Single-residue replacements in an antibody Fv modelled against an ABM domain-containing protein

The starting design is an antibody Fv that sits mainly on a helical face of an ABM domain-containing protein from Carbonactinospora thermoautotrophica. The structures and binding effects described here all come from computation, and none has been measured.

Target sequence: MKTSRDVPASPPRSTAKLRVVHLVRLHEGAEARFLEAYEQVGRQITTVQGHLSGQLCQSTEDPLQWIITSEWQAPEHYFAWLEGDGHRELVAPMHACVQESRSFRFTVRRETAS

Starting design: VH: EVQLQQSGPVLVKPGASVKISCKASGYPFTSSIMHWVRQSNGKSLEWIGRIIVEDGETSYKHNFKDKASLTVDKSSSTAYMELHSLTSEDSAVYYCARSRLFYWGQGTTLTVSS VL: QAVVTQESALTTSPGETVTLTCRSSTGAIKSRPFTNWVQEKPDHLFTGLIAGTGKRGPGVPARFSGSLIGDKAALTITGAQTEDEAIYFCALLIGELQVFGGGTKLTVL

Predicted starting complex, target first:
């Protein structure tokens, strides 16, 4: 618990928003299937409590290199979705398109909006 | 039909390390979170940590960060927990669990005896 | 750090409705439906009953239900049976961590 003596700049990490970033490299020729698989996941994930936004981004330099990023109201929502019933089957077509991946999770400390 | 089969009981001396296995069947191993939990002599449960099978990302309760190391072998659908620098206080029954804690392994009894 | 609190023991009778509760020191439960309920039967037999506050696991009898009551998570057994005598743990997903309560021993007489 924080006291009111100081003016804290950020919410506690346990209640801060979560940014998830997946760095993904596709198999050659998998782009069309990957886009379709992302849209299928998108139809489900947008109904998930605490999901705020998602983007699928392609590298400007390497057409096989992509980022899947999403923002969540708090970490619990993301981890609950990962364990959700049927999640494994939902994401399997996307995984089939992926040669290698790395995942990162960040708590949001500051943000700006136009 | 989800089943989690753990390795058998272990008796070791203080200072040793041990590696406990948890073999998953009935579902593709690569799409889920595997949790590890211990129960000391019939007392409360302690969550140790979890591993995201897809990318190998781990998270630990603070007091277990230097005690436990979680890994997965996707080809054999097996998760592992290595416990280091064992003391008698580490004697407990250790469990793997998955799918929002719906499915639990049978437990692995660890006895650390001086 | 969050402390998760449960009743230490409750007693009920066959056919009665009993409610077990789970409270977080952070007060986060009612805004975040991430309570899991786990049953421990003799010989360390663990089975998950409820996840996501109210989602029943596969094969779990319909008499088990999860809900929120005020600032607490609740596990309700409607029409308790003698085989429901067990220890019941709640676990809250707080951040990336699962935080277990101390467990409630339910006796069915």

Binder residues carry the prefix H: (heavy chain) or L: (light chain), target residues carry none, and numbering is sequential along each chain. The light chain covers Glu76, His77, Phe79 and Ala80. Further along that helix, H:Ile33, H:His35 and H:Arg100 gather around Glu83, while acidic residues of CDR-H2 pair with Arg105 on a nearby strand. Each step makes one replacement in the parent sequence, the best design so far, and is judged against it.

The first step, L:Glu96Arg, reverses the charge of a CDR-L3 residue resting against Phe79. The variant ranks level with the parent sequence and is not retained. The arginine also lies against Phe79, suggesting that this contact uses the aliphatic stem that both side chains share.

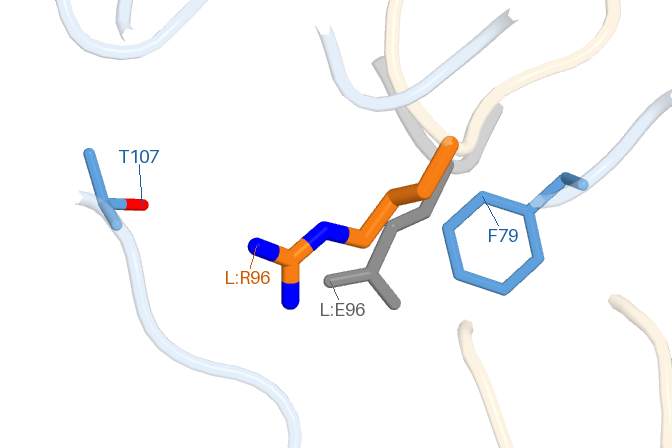
L:Glu96Arg with target Phe79 and Thr107, showing the old side chain in gray, the new one in orange and target residues in blue. Here and below, any dashes link polar atoms that lie close in one sampled model; the text follows the consensus of the predictions, so the two can differ.

H:Asp55Glu lengthens a CDR-H2 side chain that forms a salt bridge with Arg105. Predicted binding is essentially unchanged, so the aspartate stays. The glutamate hydrogen-bonds to Ser103 instead, and H:Arg100 gains a salt bridge with Asp85, so the polar contacts may simply be traded evenly.

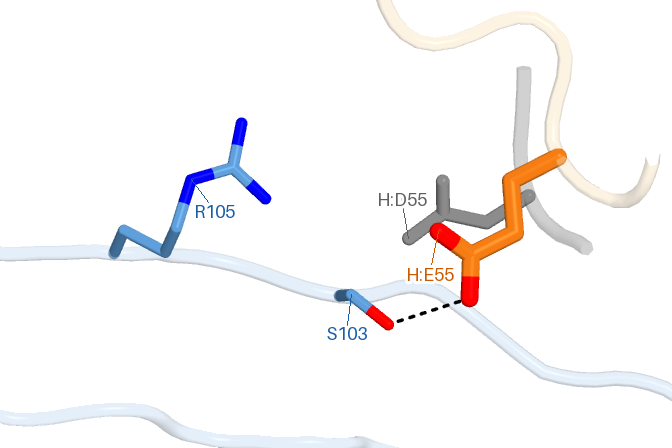
H:Asp55Glu with target Ser103 and Arg105.

H:Ile33Gln puts an amide in place of the CDR-H1 side chain lying against Leu82 and Glu83. This variant ranks far worse and is discarded. It has no reliable modelled pose, which suggests that the centre of the interface depends on nonpolar packing here.

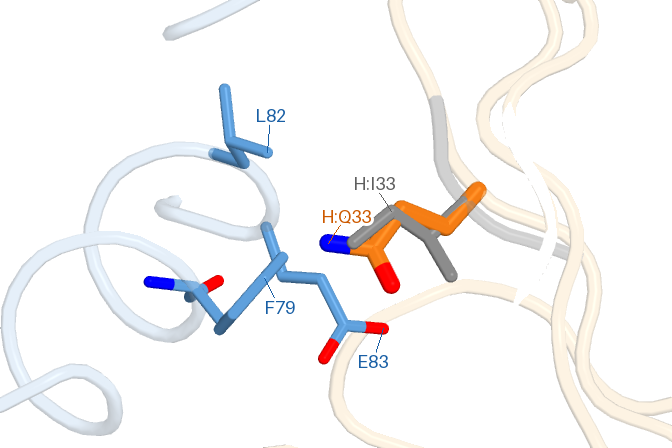
H:Ile33Gln, laid onto the earlier design's pose, with target Phe79, Leu82 and Glu83.

In CDR-L1, L:Ser31Asn alters a residue that only grazes Gln49. The variant is predicted to bind better and becomes the parent sequence. The asparagine makes a backbone-mediated hydrogen bond with Gln49. Across the interface, H:Thr30 and H:Ser32 gain main-chain hydrogen bonds to the backbones of Arg88 and Leu82, respectively. The benefit may therefore come from a better seating of the whole Fv as well as from the local bond.

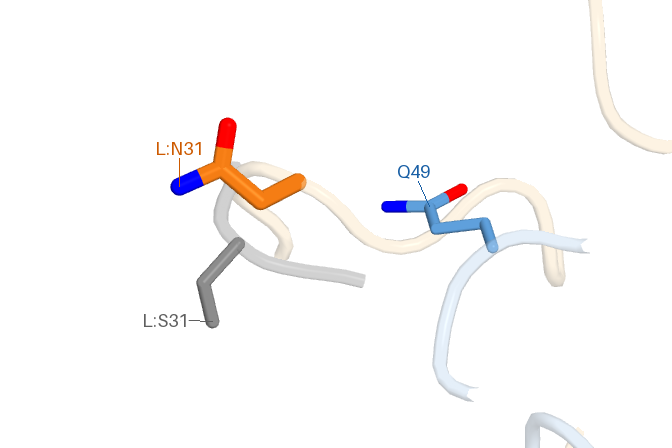
L:Ser31Asn with target Gln49.

H:Ser31Asp adds a negative charge at the heavy-chain serine that now touches Glu83. A weaker binder is expected, and the serine is kept. The aspartate lies against Arg88 instead, the new backbone bonds of H:Thr30 and H:Ser32 disappear, and H:Ser32 loses a hydrogen bond to His87. Repulsion from Glu83, or attraction to Arg88, may draw the loop out of register.

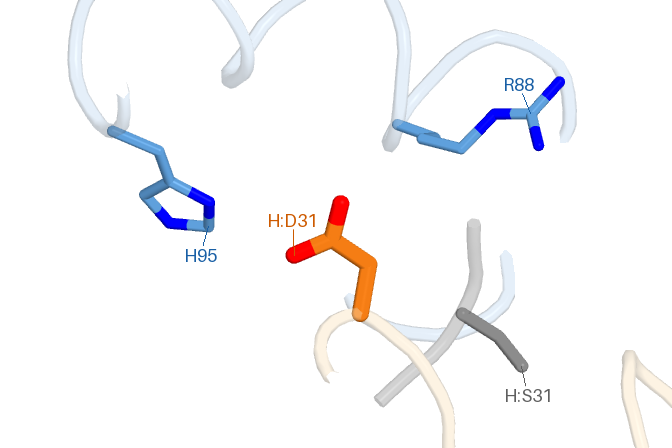
H:Ser31Asp with target Arg88 and His95, the old binder laid onto the new pose.

The next step, L:Pro33Thr, replaces a CDR-L1 proline in marginal contact with Gln49. It ranks worse and is dropped. The threonine finds no lasting partner, the pose shifts, and the same CDR-H1 backbone bonds are lost. Proline restricts the main chain, so its contribution is probably to loop shape.

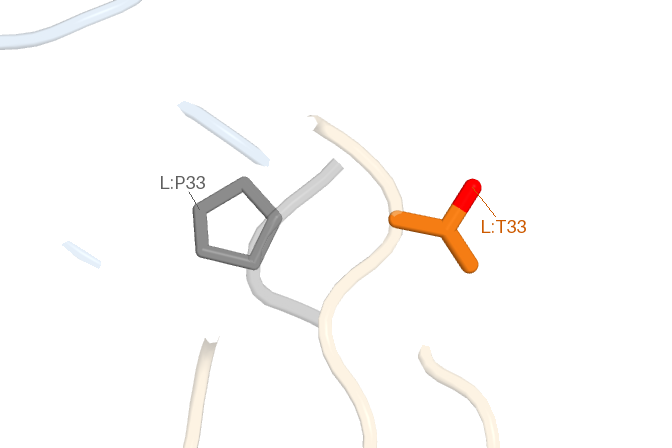
L:Pro33Thr, with the old binder laid onto the new pose and no target residue near enough to draw.

H:Arg98Gln removes a positive charge in CDR-H3 that lies close to the similarly charged Arg88. The variant is predicted to bind far worse and is set aside. No dependable pose emerges, and the arginine's contacts with the target do not explain why.

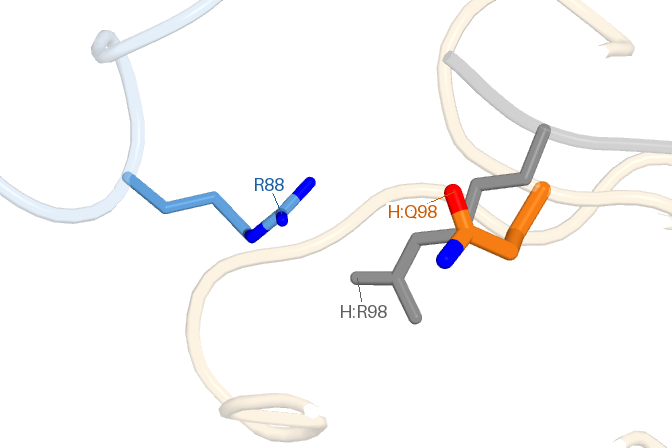
H:Arg98Gln with target Arg88.

H:Arg98Leu places a hydrophobic residue at the same position near Arg88. This ranks worse than the parent sequence, so the arginine remains. The leucine has no stable target contact, and the Fv moves, giving up the backbone bonds of H:Thr30 and H:Ser32. Since both neutral replacements lose ground, the arginine may have a structural role within the antibody that outweighs any repulsion.

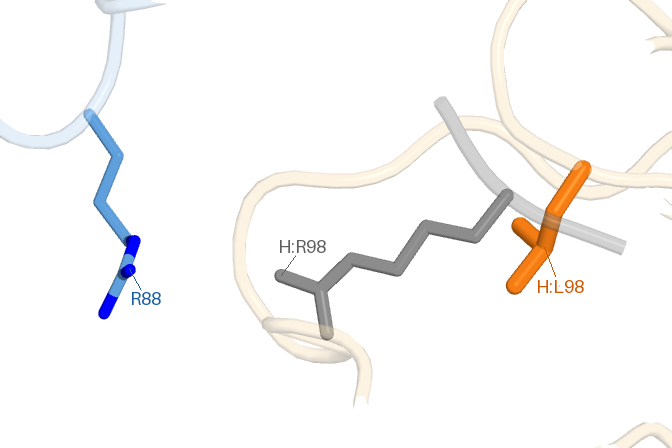
H:Arg98Leu with target Arg88.

L:Gly95Leu adds a side chain to a CDR-L3 residue whose backbone hydrogen-bonds to Glu76. The result is expected to be a much weaker binder and is not carried forward. The complex cannot be modelled with confidence. Leucine may crowd the start of the helix, or the turn may need a backbone conformation that favors glycine.

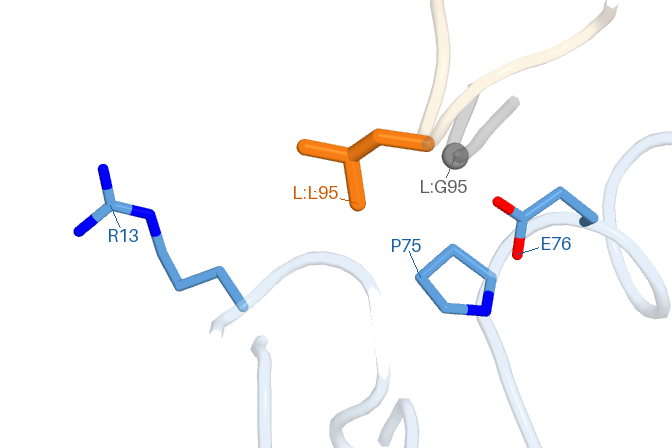
L:Gly95Leu with target Arg13, Pro75 and Glu76.

H:Ile52Thr makes a CDR-H2 residue that leans on Leu82 smaller and more polar. The variant ranks far better and takes over as the parent sequence. The threonine hardly reaches Leu82, but other residues engage: H:Ser32 packs against His87, H:Asp55 meets His95, and H:Glu57 hydrogen-bonds to Tyr78. H:Asp55 gives up a bond to Ser103, while H:Arg50 no longer sits close to the like charge of Arg105. Reduced bulk plausibly lets the heavy-chain loops settle more closely onto the target.

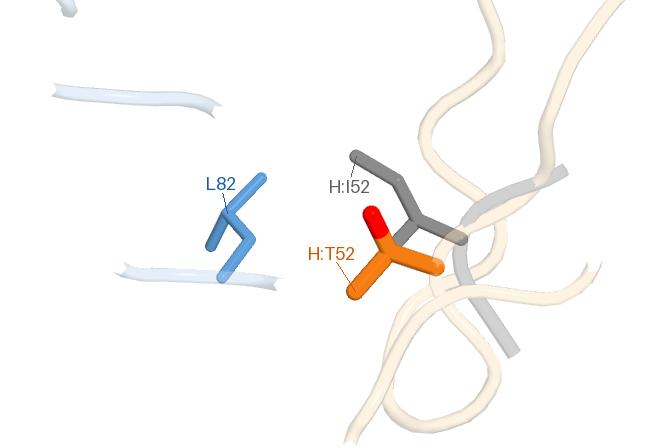
H:Ile52Thr with target Leu82.

H:Arg100Phe introduces an aromatic ring at a CDR-H3 residue that packs against Glu83 and bonds to it through the backbone. Predicted binding is far worse, and the replacement is rejected. Phenylalanine keeps those contacts and also touches Gly84, yet H:Thr30 loses its hydrogen bonds to Gly86 and His87. A flexible cation probably suits the acidic surroundings of Glu83 and Asp85 better than a rigid ring does.

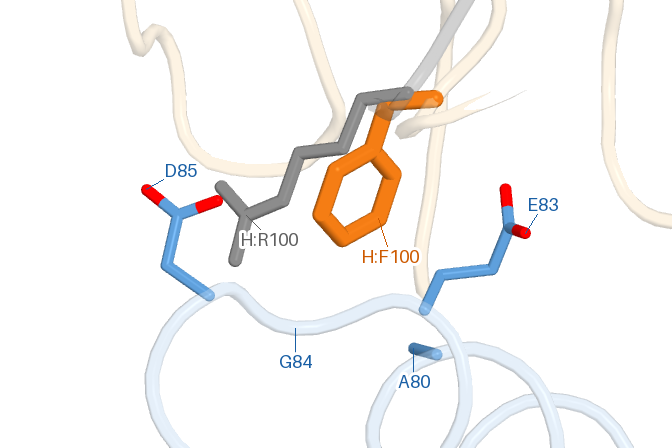
H:Arg100Phe with target Ala80, Glu83, Gly84 and Asp85.

L:Leu93Phe enlarges the CDR-L3 side chain nestled against Glu76 and Phe79. It ranks far worse and is not adopted. The ring touches the same residues, but the contacts with His87, His95 and Tyr78 that arrived with H:Thr52 vanish. The extra bulk may tilt the Fv and lift the heavy chain away.

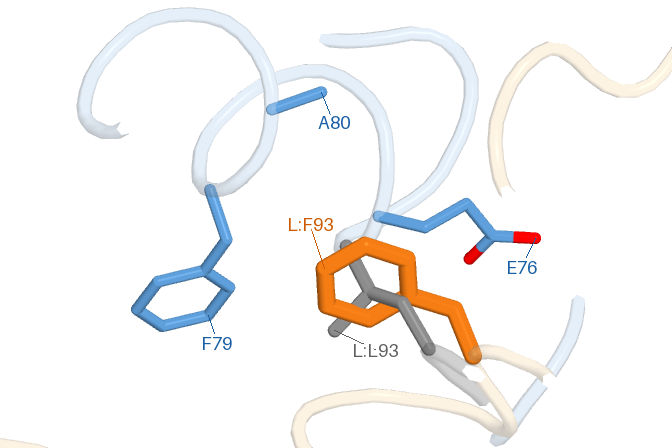
L:Leu93Phe with target Glu76, Phe79 and Ala80.

L:Arg32Ser shortens a CDR-L1 residue that forms a salt bridge with Glu76. The ranking scarcely moves, and the parent sequence stands. Serine makes no persistent target contact, so the bridge appears to contribute little, as is common for ion pairs exposed to solvent.

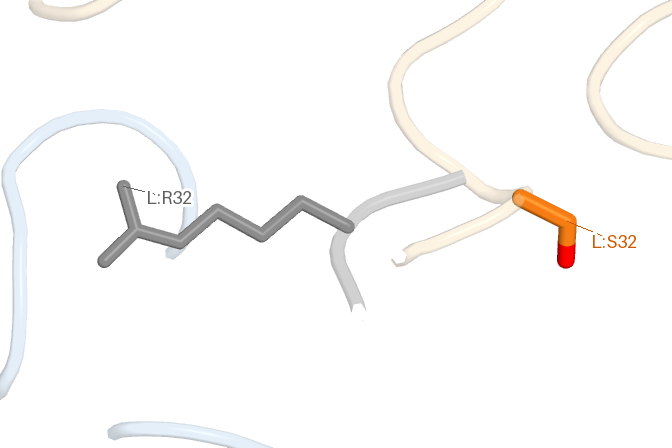
L:Arg32Ser, with the old binder laid onto the new pose and no target residue near enough to draw.

L:Leu93Met returns to the leucine against Glu76 and Phe79 with an unbranched side chain. The variant is predicted to bind about equally well, and leucine is retained. Methionine preserves both contacts, and H:Asp55 regains its bond to Ser103. Taken with the phenylalanine result, this suggests room for a pliable side chain of about leucine's size, but not for a ring.

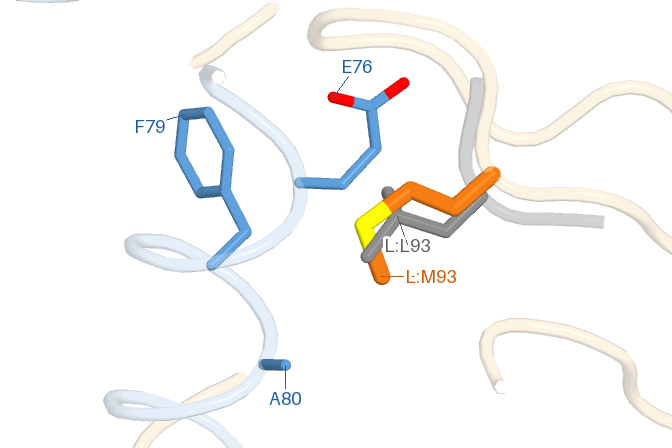
L:Leu93Met with target Glu76, Phe79 and Ala80.

H:Asp55Thr neutralizes the CDR-H2 residue now resting on His95. It ranks about the same and is not kept. The threonine merely brushes His95, Ser101 and Ser103. As glutamate was also tolerated in an earlier parent sequence, this position seems to place few demands on length or charge.

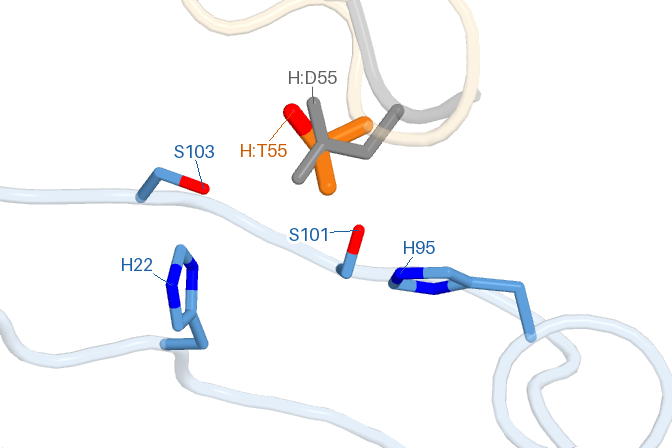
H:Asp55Thr with target His22, His95, Ser101 and Ser103.

The best design overall carries L:Ser31Asn and H:Ile52Thr. It ranks far better than the starting design, and its interface is predicted with confidence.

Final design: VH: EVQLQQSGPVLVKPGASVKISCKASGYPFTSSIMHWVRQSNGKSLEWIGRITVEDGETSYKHNFKDKASLTVDKSSSTAYMELHSLTSEDSAVYYCARSRLFYWGQGTTLTVSS VL: QAVVTQESALTTSPGETVTLTCRSSTGAIKNRPFTNWVQEKPDHLFTGLIAGTGKRGPGVPARFSGSLIGDKAALTITGAQTEDEAIYFCALLIGELQVFGGGTKLTVL

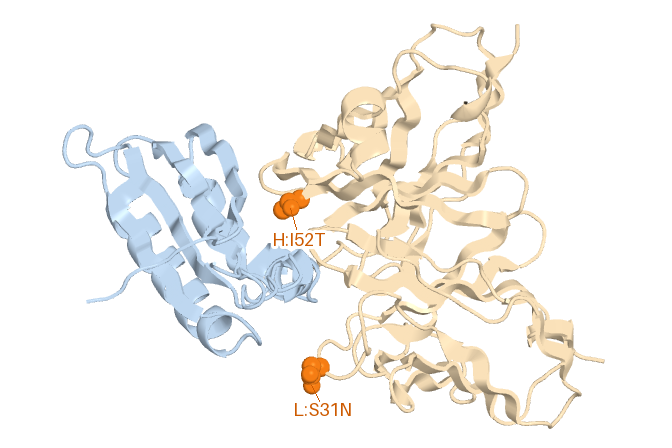
The final complex, with the target in pale blue, the binder in pale orange and the side chains that differ from the start as orange spheres.

Against this target, the predictions favor a binder that lies closely along the stretch from Glu76 to Arg88. At Leu82 and Glu83, they favor nonpolar H:Ile33 and flexible, basic H:Arg100, with the untested H:His35 supplying a hydrogen bond. At Glu76 and Phe79, they favor glycine at L:95 and leucine or methionine at L:93. Asparagine at L:31 and the compact threonine at H:52 accompany a pose in which H:Thr30 and H:Ser32 bond to the target backbone, H:Glu54 pairs with Arg88, and H:Glu57 reaches Tyr78 and Arg105. H:Arg98 and L:Pro33 are best preserved despite their slight direct contact, whereas the charges at L:32, L:96 and H:55 each appear dispensable. The models disfavor glutamine at H:33, aspartate at H:31, leucine at L:95, and phenylalanine at L:93 or H:100.